Side-chain preferences of a nanobody against a Staphylococcaceae N-acetyltransferase

A site built mostly from β-strands offers a binder a chemically mixed surface. On this N-acetyltransferase from Staphylococcaceae, aromatic and aliphatic side chains lie among charged groups and exposed backbone, so a nanobody must cover the nonpolar patches while compensating the polar groups that it strips of water. All structures and binding effects described here are computed, and none is measured.

The target sequence is: MSTLAIKYKDEFLGVVTAYWEDKKSRWIECGIVIYKSNEWEKGLGYRIFKEWIYYLFQETNANRIGISTWSGNIRMVKVAKKVGMIEEGRIRQGRFVRGSFYDAIRMGILREEWNNL

The starting nanobody is: QVQLVESGGGMVQPGGSLRLSCAASGFVESIVFMSWVRRAPGKGPEWVSTIVPQNSDPSYADSVKGRFTISRDNAKNTLYLQMNSLKPEDTALYYCTAQTMLRRGGFNDFLEYWGQGTQVTVSS

Backbone model:
Amino acid sequence: MSTLAIKYKDEFLGVVTAYWEDKKSRWIECGIVIYKSNEWEKGLGYRIFKEWIYYLFQETNANRIGISTWSGNIRMVKVAKKVGMIEEGRIRQGRFVRGSFYDAIRMGILREEWNNL
Amino acid sequence: QVQLVESGGGMVQPGGSLRLSCAASGFVESIVFMSWVRRAPGKGPEWVSTIVPQNSDPSYADSVKGRFTISRDNAKNTLYLQMNSLKPEDTALYYCTAQTMLRRGGFNDFLEYWGQGTQVTVSS
Repeated sequence: MSTLAIKYKDEFLGVVTAYWEDKKSRWIECGIVIYKSNEWEKGLGYRIFKEWIYYLFQETNANRIGISTWSGNIRMVKVAKKVGMIEEGRIRQGRFVRGSFYDAIRMGILREEWNNL
Repeated sequence: QVQLVESGGGMVQPGGSLRLSCAASGFVESIVFMSWVRRAPGKGPEWVSTIVPQNSDPSYADSVKGRFTISRDNAKNTLYLQMNSLKPEDTALYYCTAQTMLRRGGFNDFLEYWGQGTQVTVSS
């Protein structure tokens, strides 16, 4: 798994991640973890995530880049849609977070889709 | 699934040095970054430093820059905080934390683990 620090104005904000879900199938799963979310400017998560997807498509032969998220993580779902990802799966009540059930969500984007953006 | 045990705290005079250690065990390959966080008497938690182990990329709070150095021995799965030029305001309970990512049921879970803390006291 690859992990890179996110720094903005010399401040650590979190990390971006990626790993091969299946290298033979050219499928990367990626992520972004913002450590101090209450400090970041509107749209920063989108800009960082977009650059990460660009880098992954540029530096690998990946055909698909996907994420795992959950229905309560509204910001991540919005960021994923904004970079061009499509919801591909939803497991009802597959996540239990702070005393409540939420859906587990899979989203992804194909190289061809990315190239036509 | 990750356990963190801090050590190396103690009493020192102002201007002194201490080296804190944090031994990580369990599923340590799930760790994406590690941090030191401190809690001074009567205060909330204050972030001190973070390192991304894969590329040893450190970050520091302004209050400790130039005085503290975070590092990690990947072979021993041990996080360090070298604290130099200690001041009375550095007195706190120091915690080691680890942010992890675990694959579960085909989905990724991000979890944060905390150690028990080690006390640092800086006084004459």

Numbering runs sequentially along each chain and follows no antibody scheme. Each candidate is made from, and compared with, the running best, initially the starting nanobody.

The first candidate, V32L/F110Y, is predicted to strengthen binding and becomes the running best. In CDR1, Val32 rests against target Val15, whereas the longer leucine reaches target Thr17. In CDR3, either ring at position 110 lies on target Val33, and the backbone of binder Asn108 gains a hydrogen bond to target Ser68. Fuller coverage of the strands may help, but neither replacement can be credited alone.

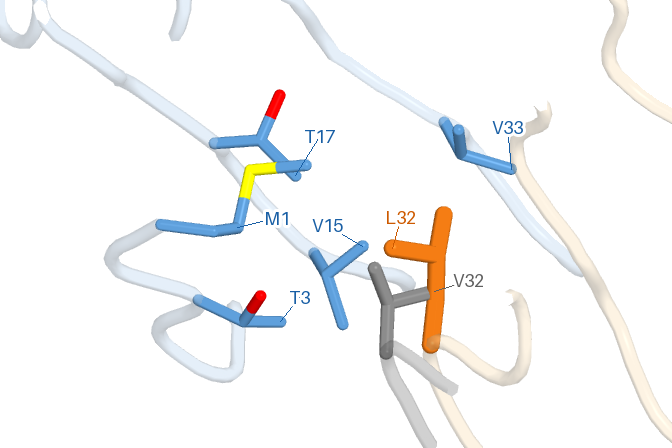
V32L, with the old side chain in gray, the new one in orange, and target residues including Val15 and Thr17 in blue. The close-ups each come from a single predicted structure, whose polar contacts are dashed; a bond that most other predictions lack is treated as absent in the text.

N55S, in CDR2, is expected to give a far weaker binder. Asn55 only grazes target Thr3 and Leu4, and serine holds no lasting contact. Yet the nanobody shifts, its Gln54 leaves target Ser2, and its Asp57 and Pro58 lose their bonds to target Lys7. Asparagine may therefore support a loop shape that serine does not.

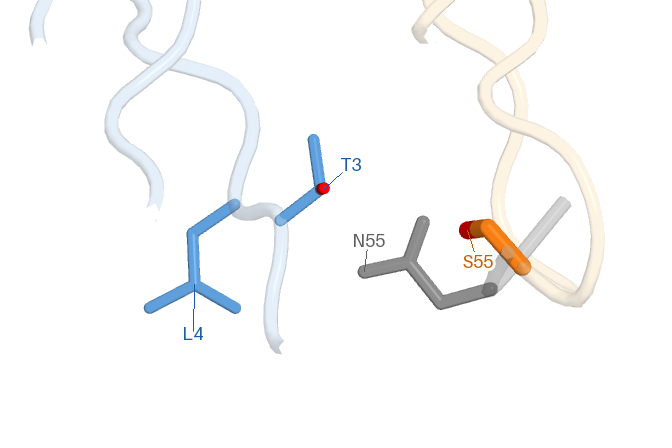
N55S beside target Thr3 and Leu4.

F33Y/R103N underperforms severely in silico. In CDR1, Phe33 touches target Phe12, Val15 and Tyr35, of which tyrosine retains only Val15. In CDR3, the short Asn103 gives up arginine's contact with target Tyr19. The binder moves and loses interactions with target Lys7, Val33 and Arg106, suggesting a disturbance across the whole site.

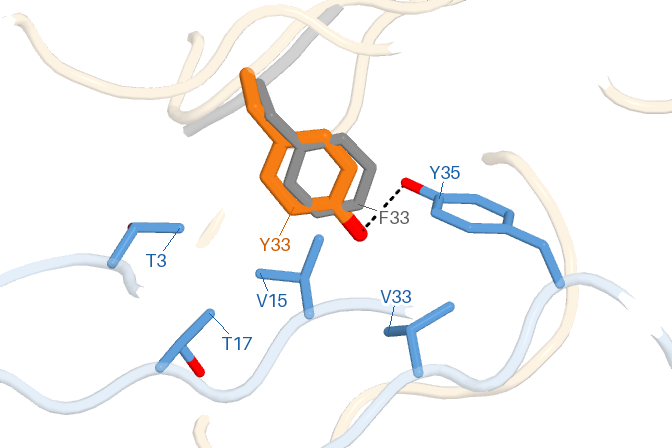
F33Y, with the old binder laid onto the new pose, near target Val15, Val33 and Tyr35.

The CDR2 pair V52Q/D57M is predicted to weaken binding greatly. Val52 sits on target Thr3 and Ala5, while the larger, polar glutamine meets Ala5 and Phe12. Met57 still touches target Lys7 but cannot form aspartate's salt bridge. Binder Gln54 also loses its hold on the target's N-terminus, so lost charge pairing and lost hydrogen bonds may both contribute.

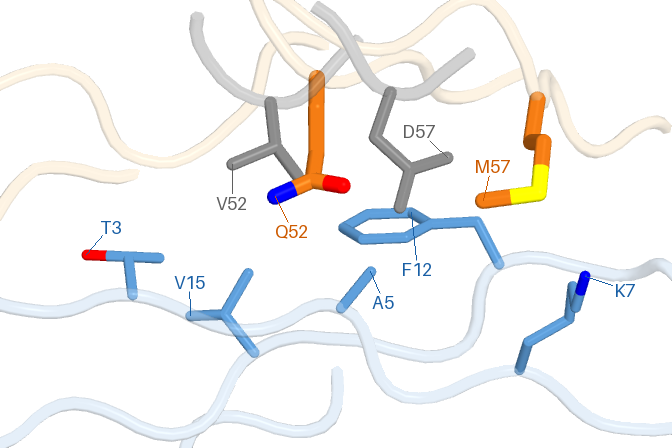
V52Q/D57M among target Thr3, Ala5, Lys7 and Phe12.

With Q54H alone, the nanobody is expected to be a weaker binder. Gln54 in CDR2 hydrogen-bonds to the backbone of target Met1 and Thr3 and leans on Ser2. Histidine keeps none of this, and the backbone bond from binder Pro58 to target Lys7 also disappears. A flexible amide probably reaches these backbone groups more readily than an imidazole ring.

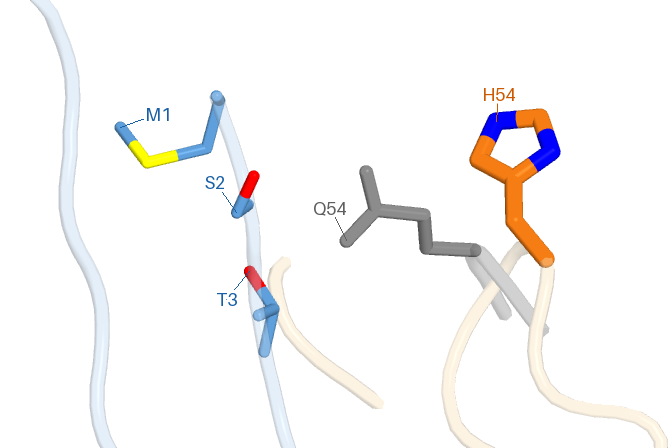
Q54H beside target Met1, Ser2 and Thr3.

L32V/E112P underperforms by a wide margin in silico. Shortening binder residue 32 exchanges contact with target Thr17 for Met1, while proline in CDR3 removes a marginal contact with target Tyr35. Binder Arg104 now approaches target Arg95. Proline may distort the loop and bring these positive charges together, although its effect is not isolated.

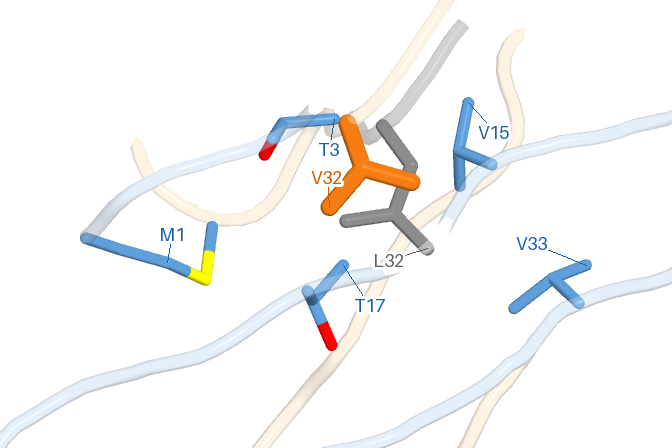
L32V near target Met1, Val15 and Thr17.

F33Y/N108T is predicted to weaken binding. Tyr33 keeps target Phe12 and Val15 but loses Tyr35. In CDR3, Asn108 hydrogen-bonds to target Tyr19 and Ser68, whereas Thr108 pairs its backbone with that of target Ile34, Lys36 and Ser37. Such different partners suggest that the loop rearranges, perhaps to accommodate the β-branched threonine.

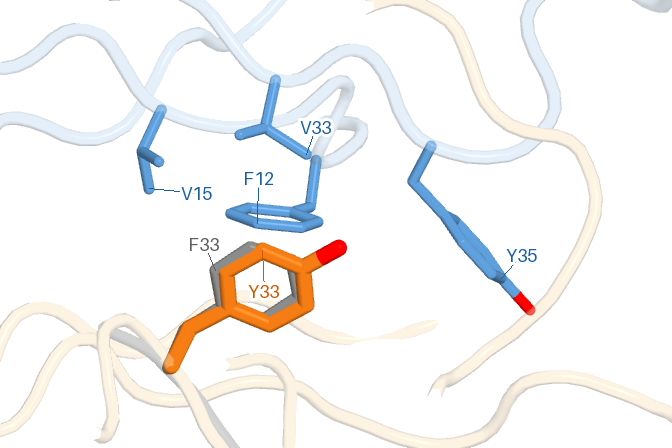
F33Y among target Phe12, Val15, Val33 and Tyr35.

N55A/P58E/R103M leaves predicted binding essentially unchanged, and the running best stands. Ala55, like asparagine, only brushes the target, so the earlier serine result is unlikely to reflect a need for the amide. Glu58 preserves the backbone bond to target Lys7, and Met103 lies on target Tyr19 as arginine does. Both interactions appear to tolerate a change of charge.

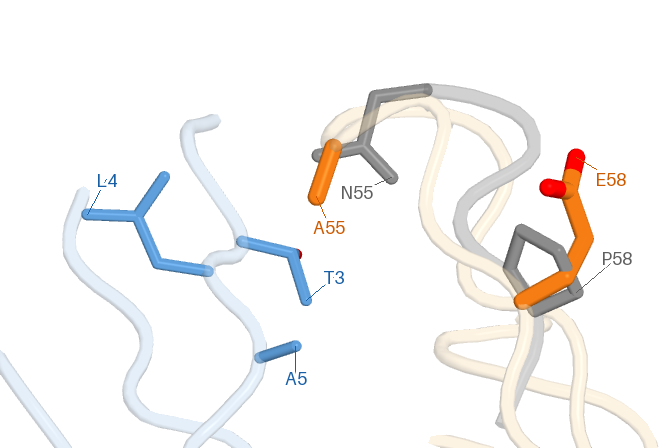
N55A/P58E, with target Thr3, Leu4 and Ala5.

A weaker binder is expected from T50A, in CDR2. Both threonine and alanine touch target Phe12, but with the smaller residue the nanobody settles differently. Its Arg103 leaves target Tyr19 and nears the like-charged Arg95, and its Gly106 loses a backbone bond to target Arg106. Threonine may help set the angle at which the binder sits.

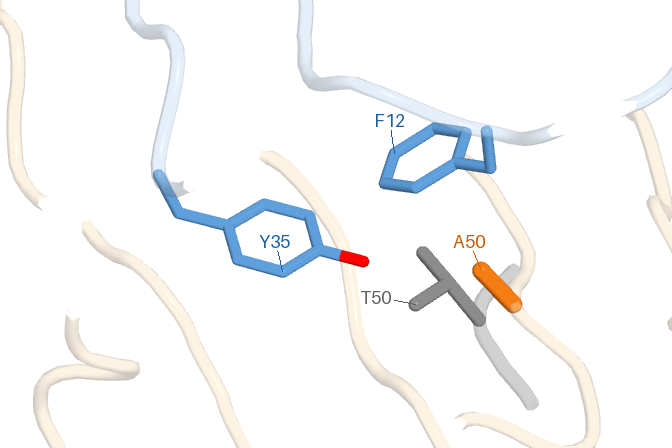
T50A beside target Phe12 and Tyr35.

F33Y/P58D/D109E outperforms the running best in silico, and all three replacements are carried forward. Tyr33 covers target Phe12 and Val15 without Tyr35, and Asp58 keeps the backbone bond to target Lys7. In CDR3, Glu109 retains the salt bridge to target Arg95 and, being longer, also lies against it. That added contact may help, but tyrosine's own contribution is unclear, since it also appears in two candidates that fare worse.

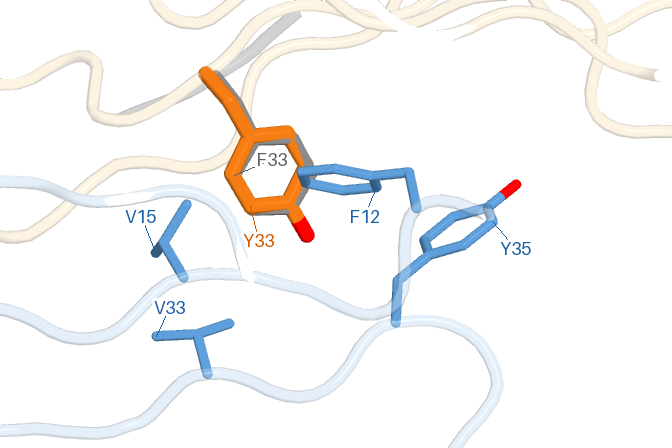
F33Y with target Phe12, Val15, Val33 and Tyr35.

The CDR3 pair Q99N/M101Q is predicted to weaken binding sharply. In the running best, Gln99 rests on target Val33 and Met101 on target Met1 and Tyr19. The candidate cannot be placed reliably on the target, so its contacts are unknown. Shortening one side chain and making the other polar plausibly undermines this nonpolar packing.

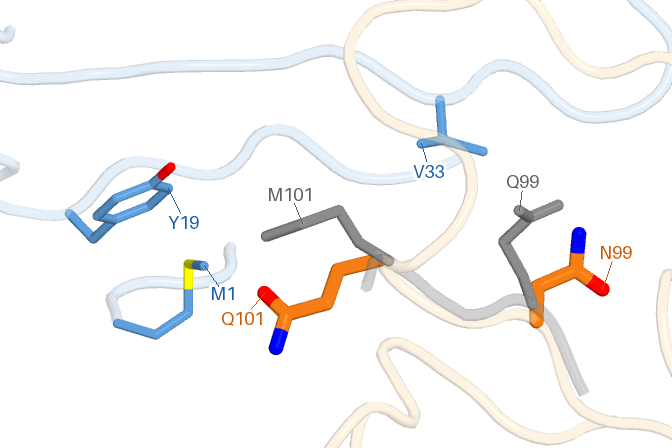
Q99N/M101Q with target Met1, Tyr19 and Val33.

N108G/Y110F underperforms in silico. Asn108 hydrogen-bonds to target Tyr19 and touches Ser68, whereas glycine instead bonds through its backbone to target Arg95. Phe110 stays on target Val33, as tyrosine does. Glycine may loosen CDR3, though the missing hydroxyl could also matter.

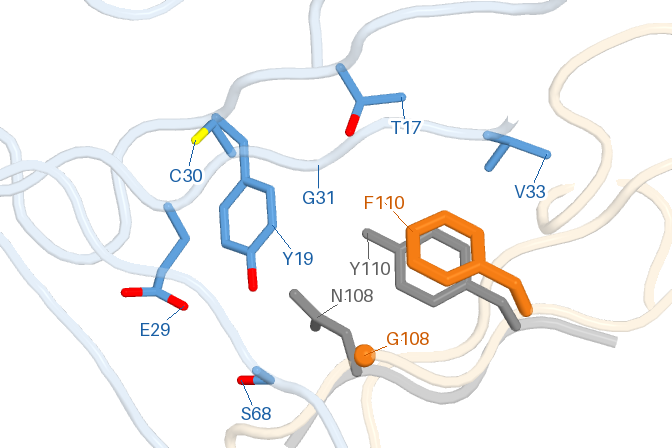
N108G/Y110F near target Thr17, Tyr19, Val33 and Ser68.

N108P is expected to yield a stronger binder and becomes the running best. Proline keeps the contact with target Ser68 while giving up the hydrogen bond to Tyr19. No new contact explains the gain. The proline ring may hold CDR3 in a suitable shape, an interpretation consistent with the poorer glycine and threonine candidates.

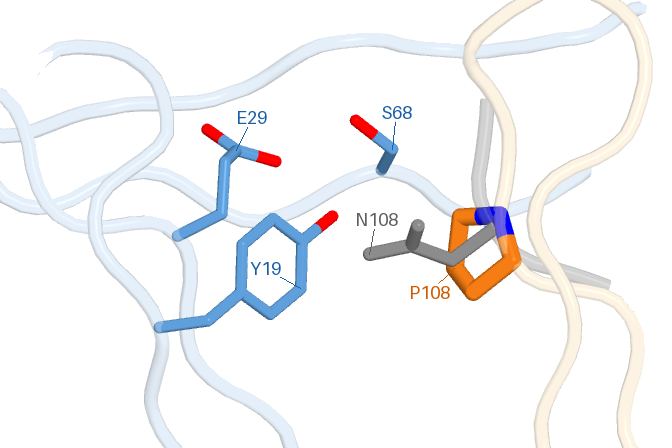
N108P beside target Tyr19, Glu29 and Ser68.

T50Y is predicted to weaken binding. Tyrosine adds target Ala5 to the existing Phe12 contact, but binder Gln54 parts from target Ser2 and binder Asp58 loses its backbone bond to target Lys7. The bulky ring probably displaces neighboring parts of CDR2. Taken with alanine, this suggests a space suited to threonine's size.

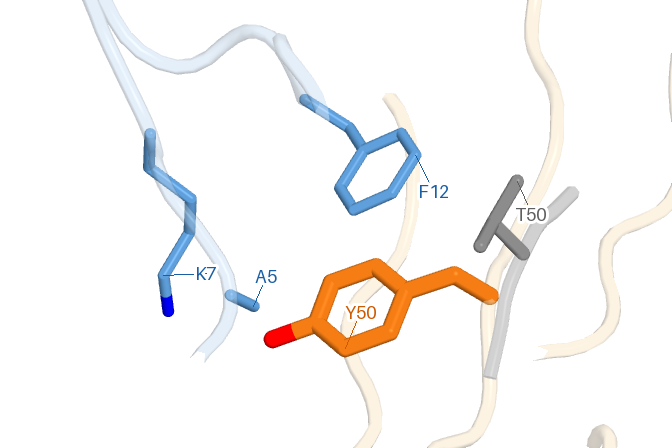
T50Y among target Ala5, Lys7 and Phe12.

In silico, F107L/E109G/Y110F underperforms heavily. Phe107 in CDR3 nestles among target Ser68, Ile91, Ala104, Ile105 and Arg106, while leucine reaches only Ala104. Glu109 merely skims target Arg95 in this running best, as does glycine, and binder residue 110 remains on target Val33. Loss of the broad ring at 107 is the likeliest cause, although it is not tested alone.

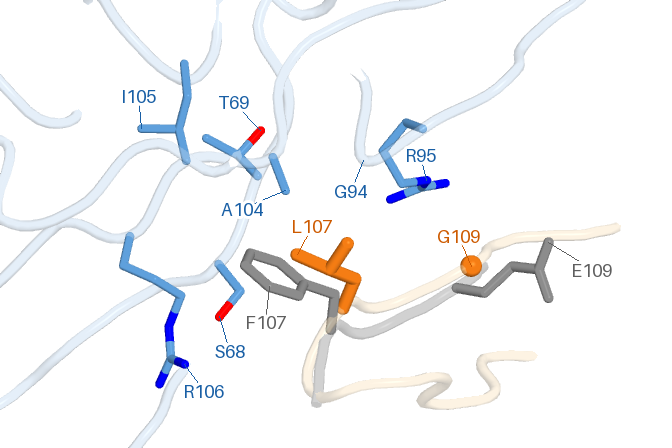
F107L/E109G near target Ser68, Arg95, Ala104, Ile105 and Arg106.

D58T/Q99M/E109D performs on a par with the running best in silico and is not retained. Thr58 maintains the backbone bond to target Lys7, Met99 takes glutamine's place on target Val33, and Asp109 forms a salt bridge with target Arg95 where glutamate makes little contact. Reach may matter more than polarity at binder position 99.

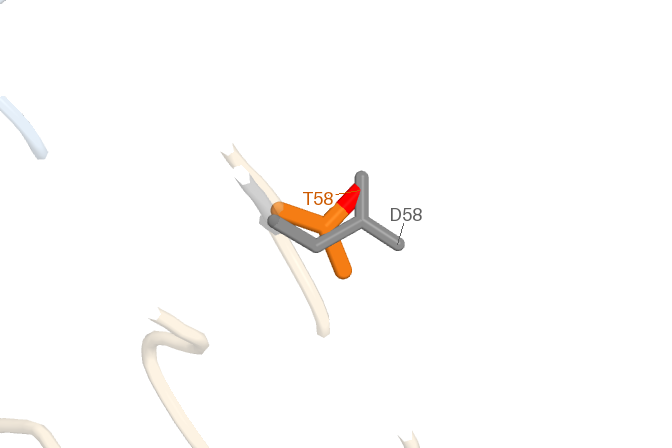
D58T, with no target residue close enough to be drawn.

M101L/G106L, in CDR3, is expected to be a much weaker binder. Leu101 still meets target Met1 and Tyr19, and Leu106 keeps the backbone bond to target Arg106. Binder Phe107 slips off target Ser68, while new interactions form with target Lys7 and Arg95. These contacts hardly explain so large a loss. Strain from replacing glycine, or a poorer fit of branched leucine at 101, may be responsible.

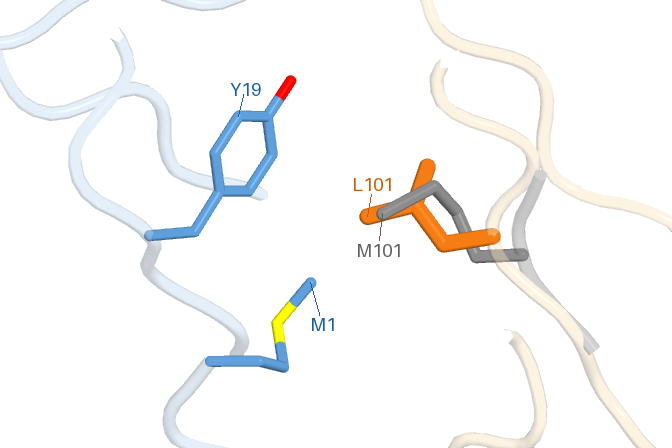
M101L beside target Met1 and Tyr19.

The best design overall is the N108P candidate, which carries V32L/F33Y/P58D/N108P/D109E/F110Y relative to the start. It is expected to be a far stronger binder than the starting nanobody, and its interface is modelled with confidence.

Its sequence is: QVQLVESGGGMVQPGGSLRLSCAASGFVESILYMSWVRRAPGKGPEWVSTIVPQNSDDSYADSVKGRFTISRDNAKNTLYLQMNSLKPEDTALYYCTAQTMLRRGGFPEYLEYWGQGTQVTVSS

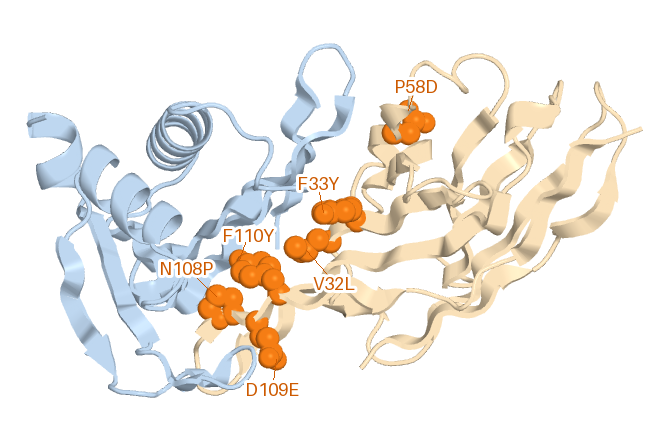
The final complex, with the target in pale blue, the binder in pale orange and side chains that differ from the start as orange spheres.

On this target, the predictions favor nonpolar coverage of the strands, bordered by well-placed polar groups. In the best design, binder Leu32 and Tyr33, with framework Trp47, cover the patch formed by target Phe12, Val15, Thr17 and Tyr35. CDR2 does best with a medium-sized threonine at 50, a compact valine at 52, glutamine at 54 for the target's N-terminal backbone, and aspartate at 57 for target Lys7. Binder position 58 bonds through its backbone and appears to accept varied side chains.

In CDR3, the predictions favor long side chains at 99, 101 and 103 over target Val33, Met1 and Tyr19, and a tyrosine at 110 on target Val33. They also favor Gly106, Phe107 and Pro108, which together seat an aromatic ring against target Ser68, Ile91 and Ala104 to Arg106. Single replacements argue against alanine or tyrosine at binder position 50, histidine at 54 and serine at 55. Combined replacements caution, less specifically, against shortening 99 or 103, placing a polar residue at 101, enlarging 106, removing the charge at 57 or the ring at 107, and introducing proline at 112.